Researcher: The target is an ArsC family transcriptional regulator from bacteria, or possibly one domain of it: MDDNEFSYELRLIHKDNPKANEVREWMKKSGLDLKRFFNTNGKVFKELNLKVRWASLSEEELLSLLESDGMLHKRPVLVGDDFVLTGFKLAEWESKLKG

The starting antibody Fv, numbered sequentially along each chain, is: VH: EVQLQQSGTVLARPGASVKMSCEASGYTFTDKNMHWLKKRPGQGLEWIGTIDPEDGETSYNQRFKGKAKLTAVTSTSTAYMELSSLTNEDSAVYYCTRGLLRSLGQHTLDYWGQGTTLTVSS VL: DIQMTQTTSSLSASLGDRVTISCRASQDVRKGLTWYQQKPDGTVKLLIYYTFLRQSGVPSRFSGSGSGTDYSLTISNLEQEDVANYFCQQTRSGVATFGGGTKLEIK

Predicted starting complex, target first:
Amino acid sequence: MDDNEFSYELRLIHKDNPKANEVREWMKKSGLDLKRFFNTNGKVFKELNLKVRWASLSEEELLSLLESDGMLHKRPVLVGDDFVLTGFKLAEWESKLKG
Amino acid sequence: EVQLQQSGTVLARPGASVKMSCEASGYTFTDKNMHWLKKRPGQGLEWIGTIDPEDGETSYNQRFKGKAKLTAVTSTSTAYMELSSLTNEDSAVYYCTRGLLRSLGQHTLDYWGQGTTLTVSS
Amino acid sequence: DIQMTQTTSSLSASLGDRVTISCRASQDVRKGLTWYQQKPDGTVKLLIYYTFLRQSGVPSRFSGSGSGTDYSLTISNLEQEDVANYFCQQTRSGVATFGGGTKLEIK
Repeated sequence: MDDNEFSYELRLIHKDNPKANEVREWMKKSGLDLKRFFNTNGKVFKELNLKVRWASLSEEELLSLLESDGMLHKRPVLVGDDFVLTGFKLAEWESKLKG
Repeated sequence: EVQLQQSGTVLARPGASVKMSCEASGYTFTDKNMHWLKKRPGQGLEWIGTIDPEDGETSYNQRFKGKAKLTAVTSTSTAYMELSSLTNEDSAVYYCTRGLLRSLGQHTLDYWGQGTTLTVSS
Repeated sequence: DIQMTQTTSSLSASLGDRVTISCRASQDVRKGLTWYQQKPDGTVKLLIYYTFLRQSGVPSRFSGSGSGTDYSLTISNLEQEDVANYFCQQTRSGVATFGGGTKLEIK
């Protein structure tokens, strides 16, 4: 399950998952909802039953979970000067990297 | 109801080996990892190791490599720990515990056995 | 290994009180912190994991908090059945380590 081939930014996330404040900043920069930063198909997400629990947990609590267990974090993450993309979607990445 | 039933008190001499058991019921044995812990009087708990009963993969605390050997028998839903070359330092209560999460690197323990007391007397 | 310290070994409180039990890690455990209750008969229950998530069946009067190296278990509206030893565990590293425990008594 660790078959991620990382760019420079992918390796940074892999080595040290972000703290809650970093994710808050990424949400502001990108406009993405918090759920986009979670690996919702991941093993830990399912084992904690987060699909069912999501509505009962606050943003602070969800950010704390993401900080505490890097297996919950969506990968890869591309962080640019004025954008953040989560997950690999070829069209999105080509748009940001080529423009 | 999940239960972990551990084998009874063991009295042993230095240099001997002992094998203790942990019989699981109330869940699918191969769905969850089994962890083993040591508790000596006046000291905190120590993690010994973890076994995945599905494939027998183990992970040990370095301090217990060569001392402890973990095995599991799926047909009887029983995990085992063998302690070898016993010394007075091995006198303790030993627990088997079930992992909440399937990952070997996550040691949250949701159900505990009652403990097995081992006394090593010179 | 990450050392876990509970400097208070015993604590006395009255029924209905709010008590807080502390646990300190020797390094940042990134909120990978679990609390257990061991009753006088020796049985152990998982209370809270990931600092604040309650296990199913655990009353809401149990709560957890903390970050970095400093963590707390809070029991509000203390009841007689809360007489127990409470100990913490970090789950950040692959080598699980435990606090020494805090025995809670009702005076």

Modeller: Every structure and outcome here comes from computational prediction, not from an assay.

Researcher: VH S103 in CDR-H3 only grazes target K43 and E47, while VL F52 in CDR-L2 rests against target E61, S64 and L65. How would VH S103K + VL F52L change the interaction?

Modeller: It is predicted to weaken it. The antibody binds in a different pose, where VH K103 forms a salt bridge with target E67 and contacts S68, but sits near the like-charged K19. VL L52 makes little contact, so losing the aromatic ring may outweigh the new bridge. The starting design remains the parent sequence.

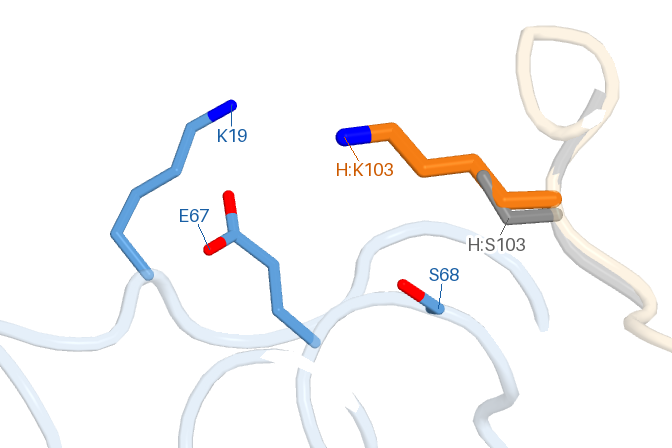
VH S103K by target K19, E67 and S68, with the old binder laid onto the new pose; the old side chain is gray, the new one orange and target residues blue. Each close-up shows one of several predicted models, with close polar atoms joined by dashes; the discussion ignores those that don't recur across predictions.

Researcher: VL R54 in CDR-L2 hydrogen-bonds to target R53 through its backbone. Does VH S103Y + VL R54L gain or lose affinity?

Modeller: Neither; predicted affinity is about the same, so the parent sequence stays. VH Y103 lies against target K43 and E47, with a backbone hydrogen bond to E47, and VL L54 keeps its backbone bond. The pose shifts, however, and CDR-L1 loses polar links to target N17, P18 and K19, so gains and losses may cancel.

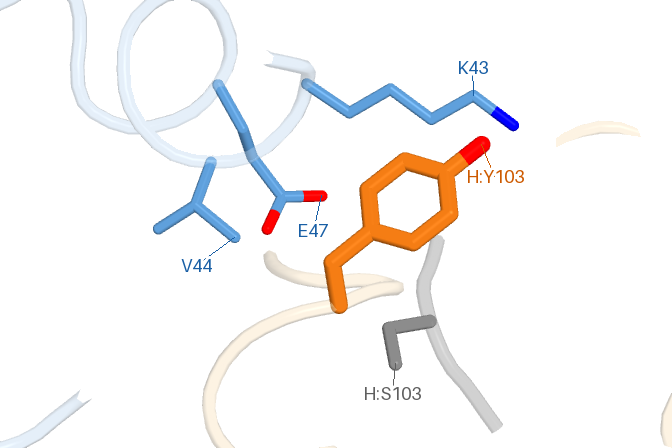
VH S103Y with target K43, V44 and E47.

Researcher: The backbone of VH R102 bonds to target E47, and VL L53, next to F52, touches target L65. Is VH R102D + VL F52Q + VL L53Y harmful or helpful?

Modeller: Very harmful in the prediction, with no reliable pose to inspect. Aspartate near target E47 could be repelled, and glutamine would replace a hydrophobic ring with a polar group, but the mutations cannot be judged separately.

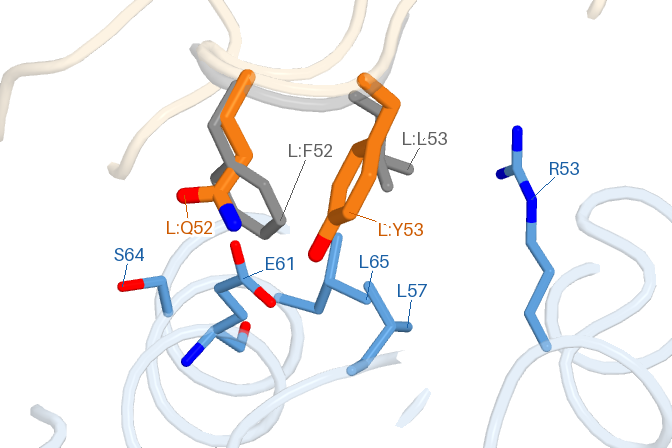
VL F52Q + L53Y near target R53, L57, E61, S64 and L65, with the variant laid onto the earlier design's pose.

Researcher: VH G105 has no stable target contact. VL K31 in CDR-L1 touches and hydrogen-bonds to target S64 and forms a salt bridge with E67. Should VH G105T + VL K31V keep, gain or lose binding?

Modeller: It is expected to gain binding, and becomes the parent sequence. VL V31 keeps only the packing against target S64, and VL R30 loses its hold on target N17, P18 and K19. Meanwhile VL F52 reaches target L57, and VL L53 reaches L48 and R53. Better hydrophobic seating may outweigh the lost polar contacts. VH T105 makes no stable contact, though it could influence the loop's shape.

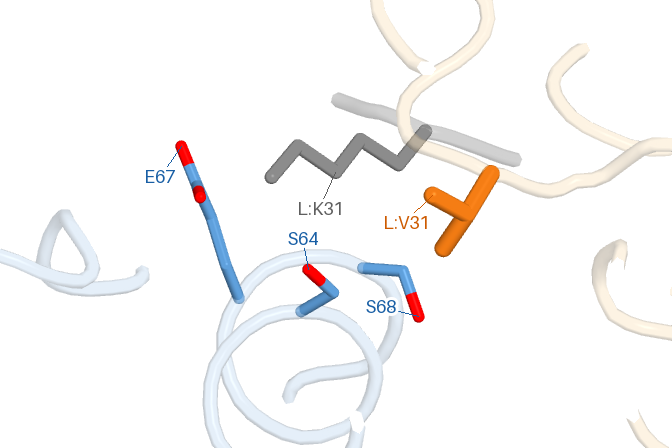
VL K31V with target S64, E67 and S68.

Researcher: VL V29 makes no lasting contact, VL R30 touches target S68 near the like-charged K19, and VL F52 now covers target L57, E61 and L65. What would VL V29I + R30K + F52L do to the interaction?

Modeller: It would weaken it sharply, by the prediction, and no dependable pose emerges. Both variants with F52L fare poorly, which suggests leucine cannot replace the broad ring, although neither isolates it.

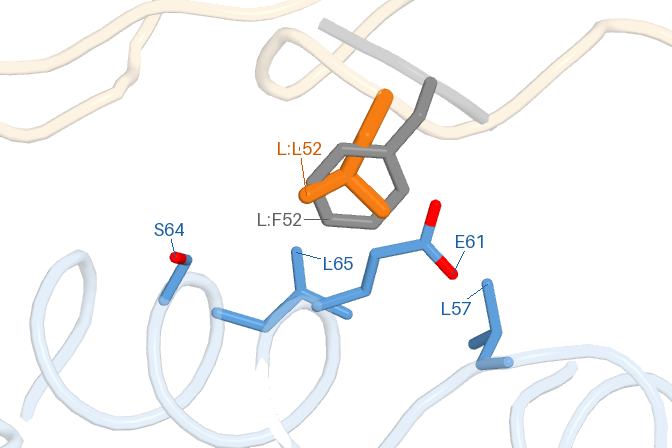
VL F52L with target L57, E61, S64 and L65.

Researcher: VH S103 still only brushes target E47, and VL R30 is still by S68 and K19. Does VH S103Y + VL R30Y gain or lose affinity?

Modeller: It gains predicted affinity, and both mutations carry forward. VH Y103 again lies along target K43 and E47 and bonds to E47 through its backbone. VL Y30 keeps contact with target S68 without placing a positive charge near K19, and VH R102 is no longer close to target K43. Added packing and less repulsion plausibly help, despite a lost hydrogen bond from VL Y50 to target D69.

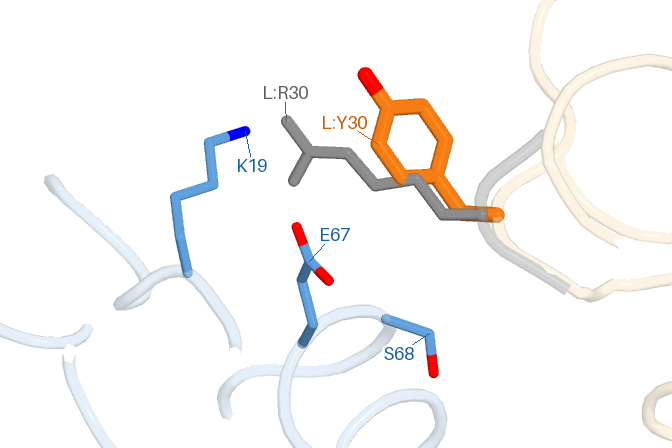
VL R30Y with target K19, E67 and S68.

Researcher: In CDR-L2, VL Y50 sits against target L48 and L65, and VL L53 against target L48, R53 and L57. Is VL Y50F + L53D harmful or helpful?

Modeller: Severely harmful, as modelled, and the complex has no trustworthy pose. Burying aspartate against leucines is the likelier problem, even with target R53 nearby, but losing the tyrosine hydroxyl may also matter.

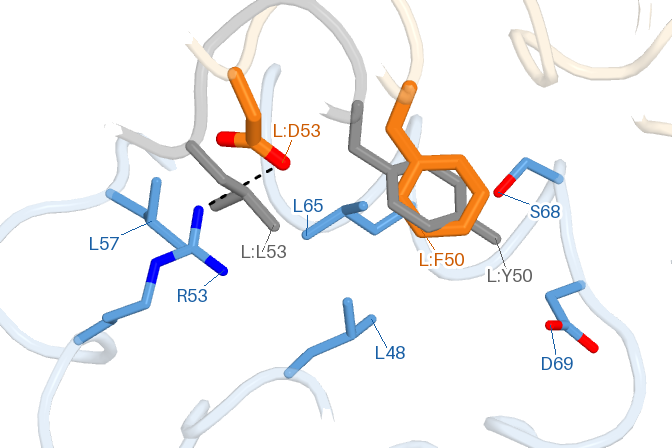
VL Y50F + L53D with target L48, R53, L57, L65, S68 and D69.

Researcher: VH L101 in CDR-H3 packs against target E47 and L48, sharing L48 with VL Y50. Should VH L101I + VL Y50I keep, gain or lose binding?

Modeller: It is expected to lose a great deal. VL I50 still touches target L48 and L65, but VH I101 hardly reaches its partners, and VH R102 and Y103 lose their backbone bonds to target E47. Isoleucine branches closer to the backbone than leucine, which may unseat the loop.

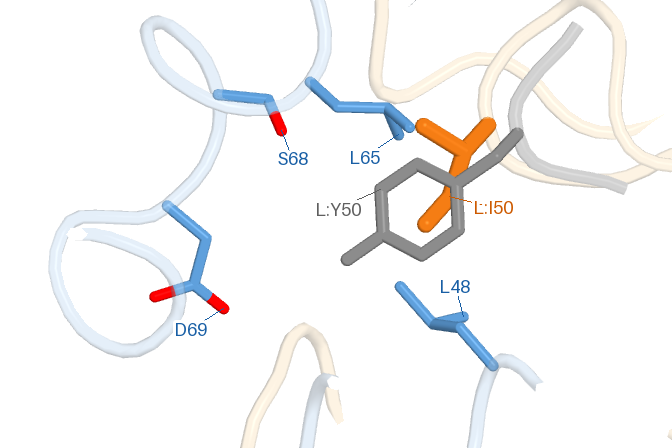
VL Y50I with target L48, L65, S68 and D69.

Researcher: VL Y49, a framework residue, hydrogen-bonds to target R53, which VL L53 also touches along with L48 and L57. How would VL Y49D + L53F change the interaction?

Modeller: It is predicted to weaken it greatly, leaving no credible pose. Aspartate could pair with arginine in principle, but may be too short here, and phenylalanine may crowd the space that leucine fills.

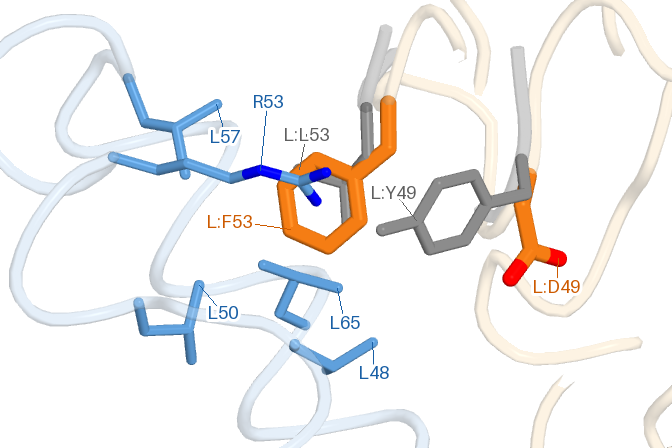
VL Y49D + L53F with target L48, L50, R53, L57 and L65.

Researcher: VH R102 and Y103 make backbone bonds to target E47, Y103 also lies on K43 and E47, and VL Y30 touches target S68. Does VH R102G + VH Y103S + VL Y30R gain or lose affinity?

Modeller: It loses predicted affinity. All the new residues make only glancing contact, and VH L101 comes away from target L48 and VL V31 from S64. This variant undoes the earlier helpful pair of tyrosines, and glycine may loosen CDR-H3 further.

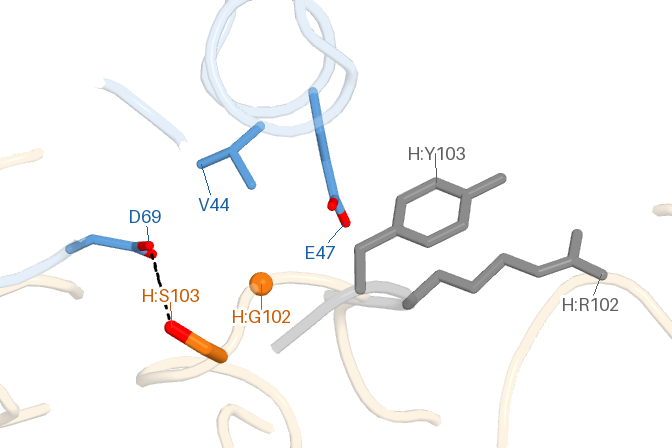
VH R102G + Y103S near target V44, E47 and D69, with the old binder laid onto the new pose.

Researcher: VL L53 and R54 both contact target R53, and VL R92 in CDR-L3 hydrogen-bonds to the backbone of target S68. Is VL L53M + R54L + R92V harmful or helpful?

Modeller: Strongly harmful in the prediction. VL M53 trades target L57 for L65, VL L54 keeps its backbone bond, and VL V92 has no stable contact. R54L appeared earlier in a neutral variant, so suspicion falls more on the altered packing and the lost bond to target S68.

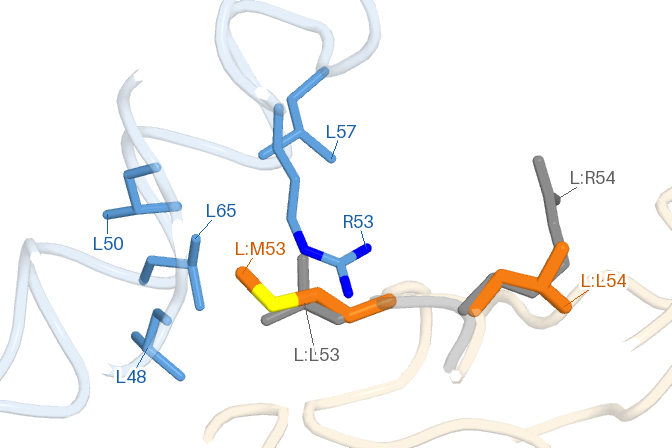
VL L53M + R54L with target L48, L50, R53, L57 and L65.

Researcher: VH L104 touches target V44, VL Y30 target S68, and VL Y50 target L48 and L65. Should VH L104E + VL Y30D + VL Y50V keep, gain or lose binding?

Modeller: It is expected to lose binding. VH E104 adds contacts with target L48 and E47, but brings a negative charge close to D69. VL D30 still touches target S68, while the smaller VL V50 no longer reaches L48. Repulsion and thinner packing could both contribute.

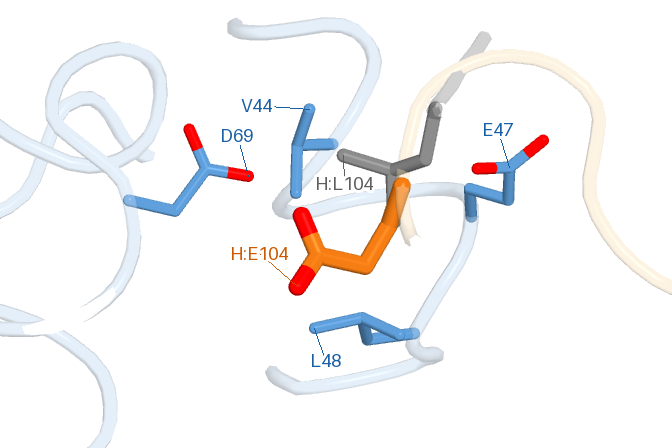
VH L104E with target V44, E47, L48 and D69.

Researcher: With VH Y103 against target K43 and E47, and VL R92 bonded to target S68, how would VH Y103K + VL R92L change the interaction?

Modeller: The modelled interaction is much weaker. Neither new residue holds a contact, VH R102 loses its bond to target E47, and VH L104 leaves V44. The ring probably helps seat CDR-H3 in a way that flexible lysine does not, though VL R92L may share the blame.

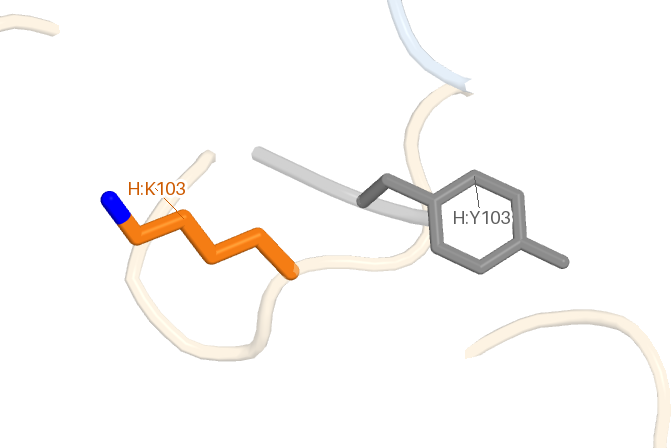
VH Y103K, with the old binder laid onto the new pose and no target residue near enough to draw.

Researcher: VH L104 rests on target V44, VL Y30 on target S68, and VL G32 has no regular contact. Does VH L104T + VL Y30S + VL G32K gain or lose affinity?

Modeller: It gains predicted affinity and becomes the parent sequence. VH T104 keeps the contact with target V44. The backbone of VL S30 bonds to target S68, VL K32 bonds to the S68 backbone in place of VL R92, and VL Y50 regains its bond to target D69. This polar network may explain the gain, but no single mutation can be credited.

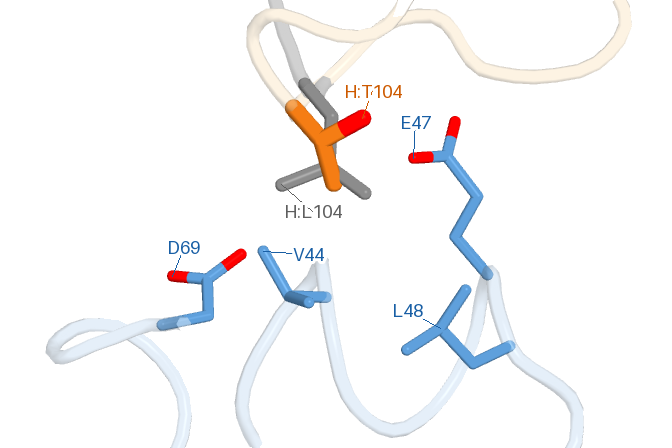
VH L104T with target V44, E47, L48 and D69.

Researcher: VH L101 contacts target E47 and L48, VL V31 target S64, and VL F52 target L57, E61 and L65. Is VH L101I + VL V31F + VL F52G harmful or helpful?

Modeller: It is predicted to be very harmful, with no convincing pose. Glycine removes the ring from the hydrophobic patch, phenylalanine may be too bulky beside target S64, and L101I has appeared in a poor variant before.

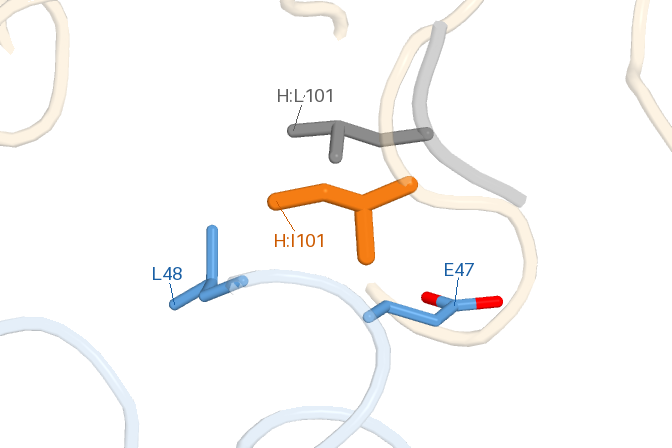
VH L101I with target E47 and L48.

Researcher: Which design is best overall, and what does this target want?

Modeller: The best carries VH S103Y + L104T + G105T and VL R30S + K31V + G32K, and is predicted to bind far better than the start, with a confidently modelled interface: VH: EVQLQQSGTVLARPGASVKMSCEASGYTFTDKNMHWLKKRPGQGLEWIGTIDPEDGETSYNQRFKGKAKLTAVTSTSTAYMELSSLTNEDSAVYYCTRGLLRYTTQHTLDYWGQGTTLTVSS VL: DIQMTQTTSSLSASLGDRVTISCRASQDVSVKLTWYQQKPDGTVKLLIYYTFLRQSGVPSRFSGSGSGTDYSLTISNLEQEDVANYFCQQTRSGVATFGGGTKLEIK

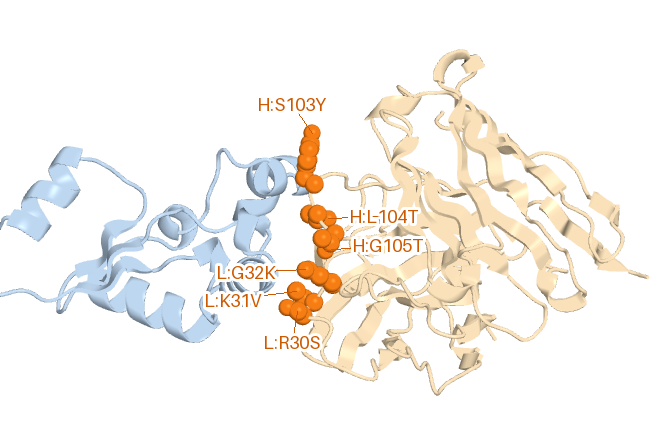
The whole final complex, with the target pale blue, the binder pale orange and side chains that differ from the start as orange spheres.

Modeller: The predictions favor hydrophobic cover over target L48, L57 and L65, from aromatic rings at VL 50 and 52 and leucines at VL 53 and VH 101. Target R53 takes hydrogen bonds from VL Y49 and the VL 54 backbone. Along target K43, V44 and E47, they favor tyrosine at VH 103, an uncharged residue at VH 104, and intact CDR-H3 backbone bonds to E47. Around target S64, S68 and D69, they favor compact VL S30 and V31, with hydrogen bonds from VL K32 and Y50.

They argue against shrinking the CDR-L2 rings, replacing those leucines even with similar residues, and placing acids near target E47, D69 or the leucine patch. Since the mutations always come in combinations, these preferences are inferences.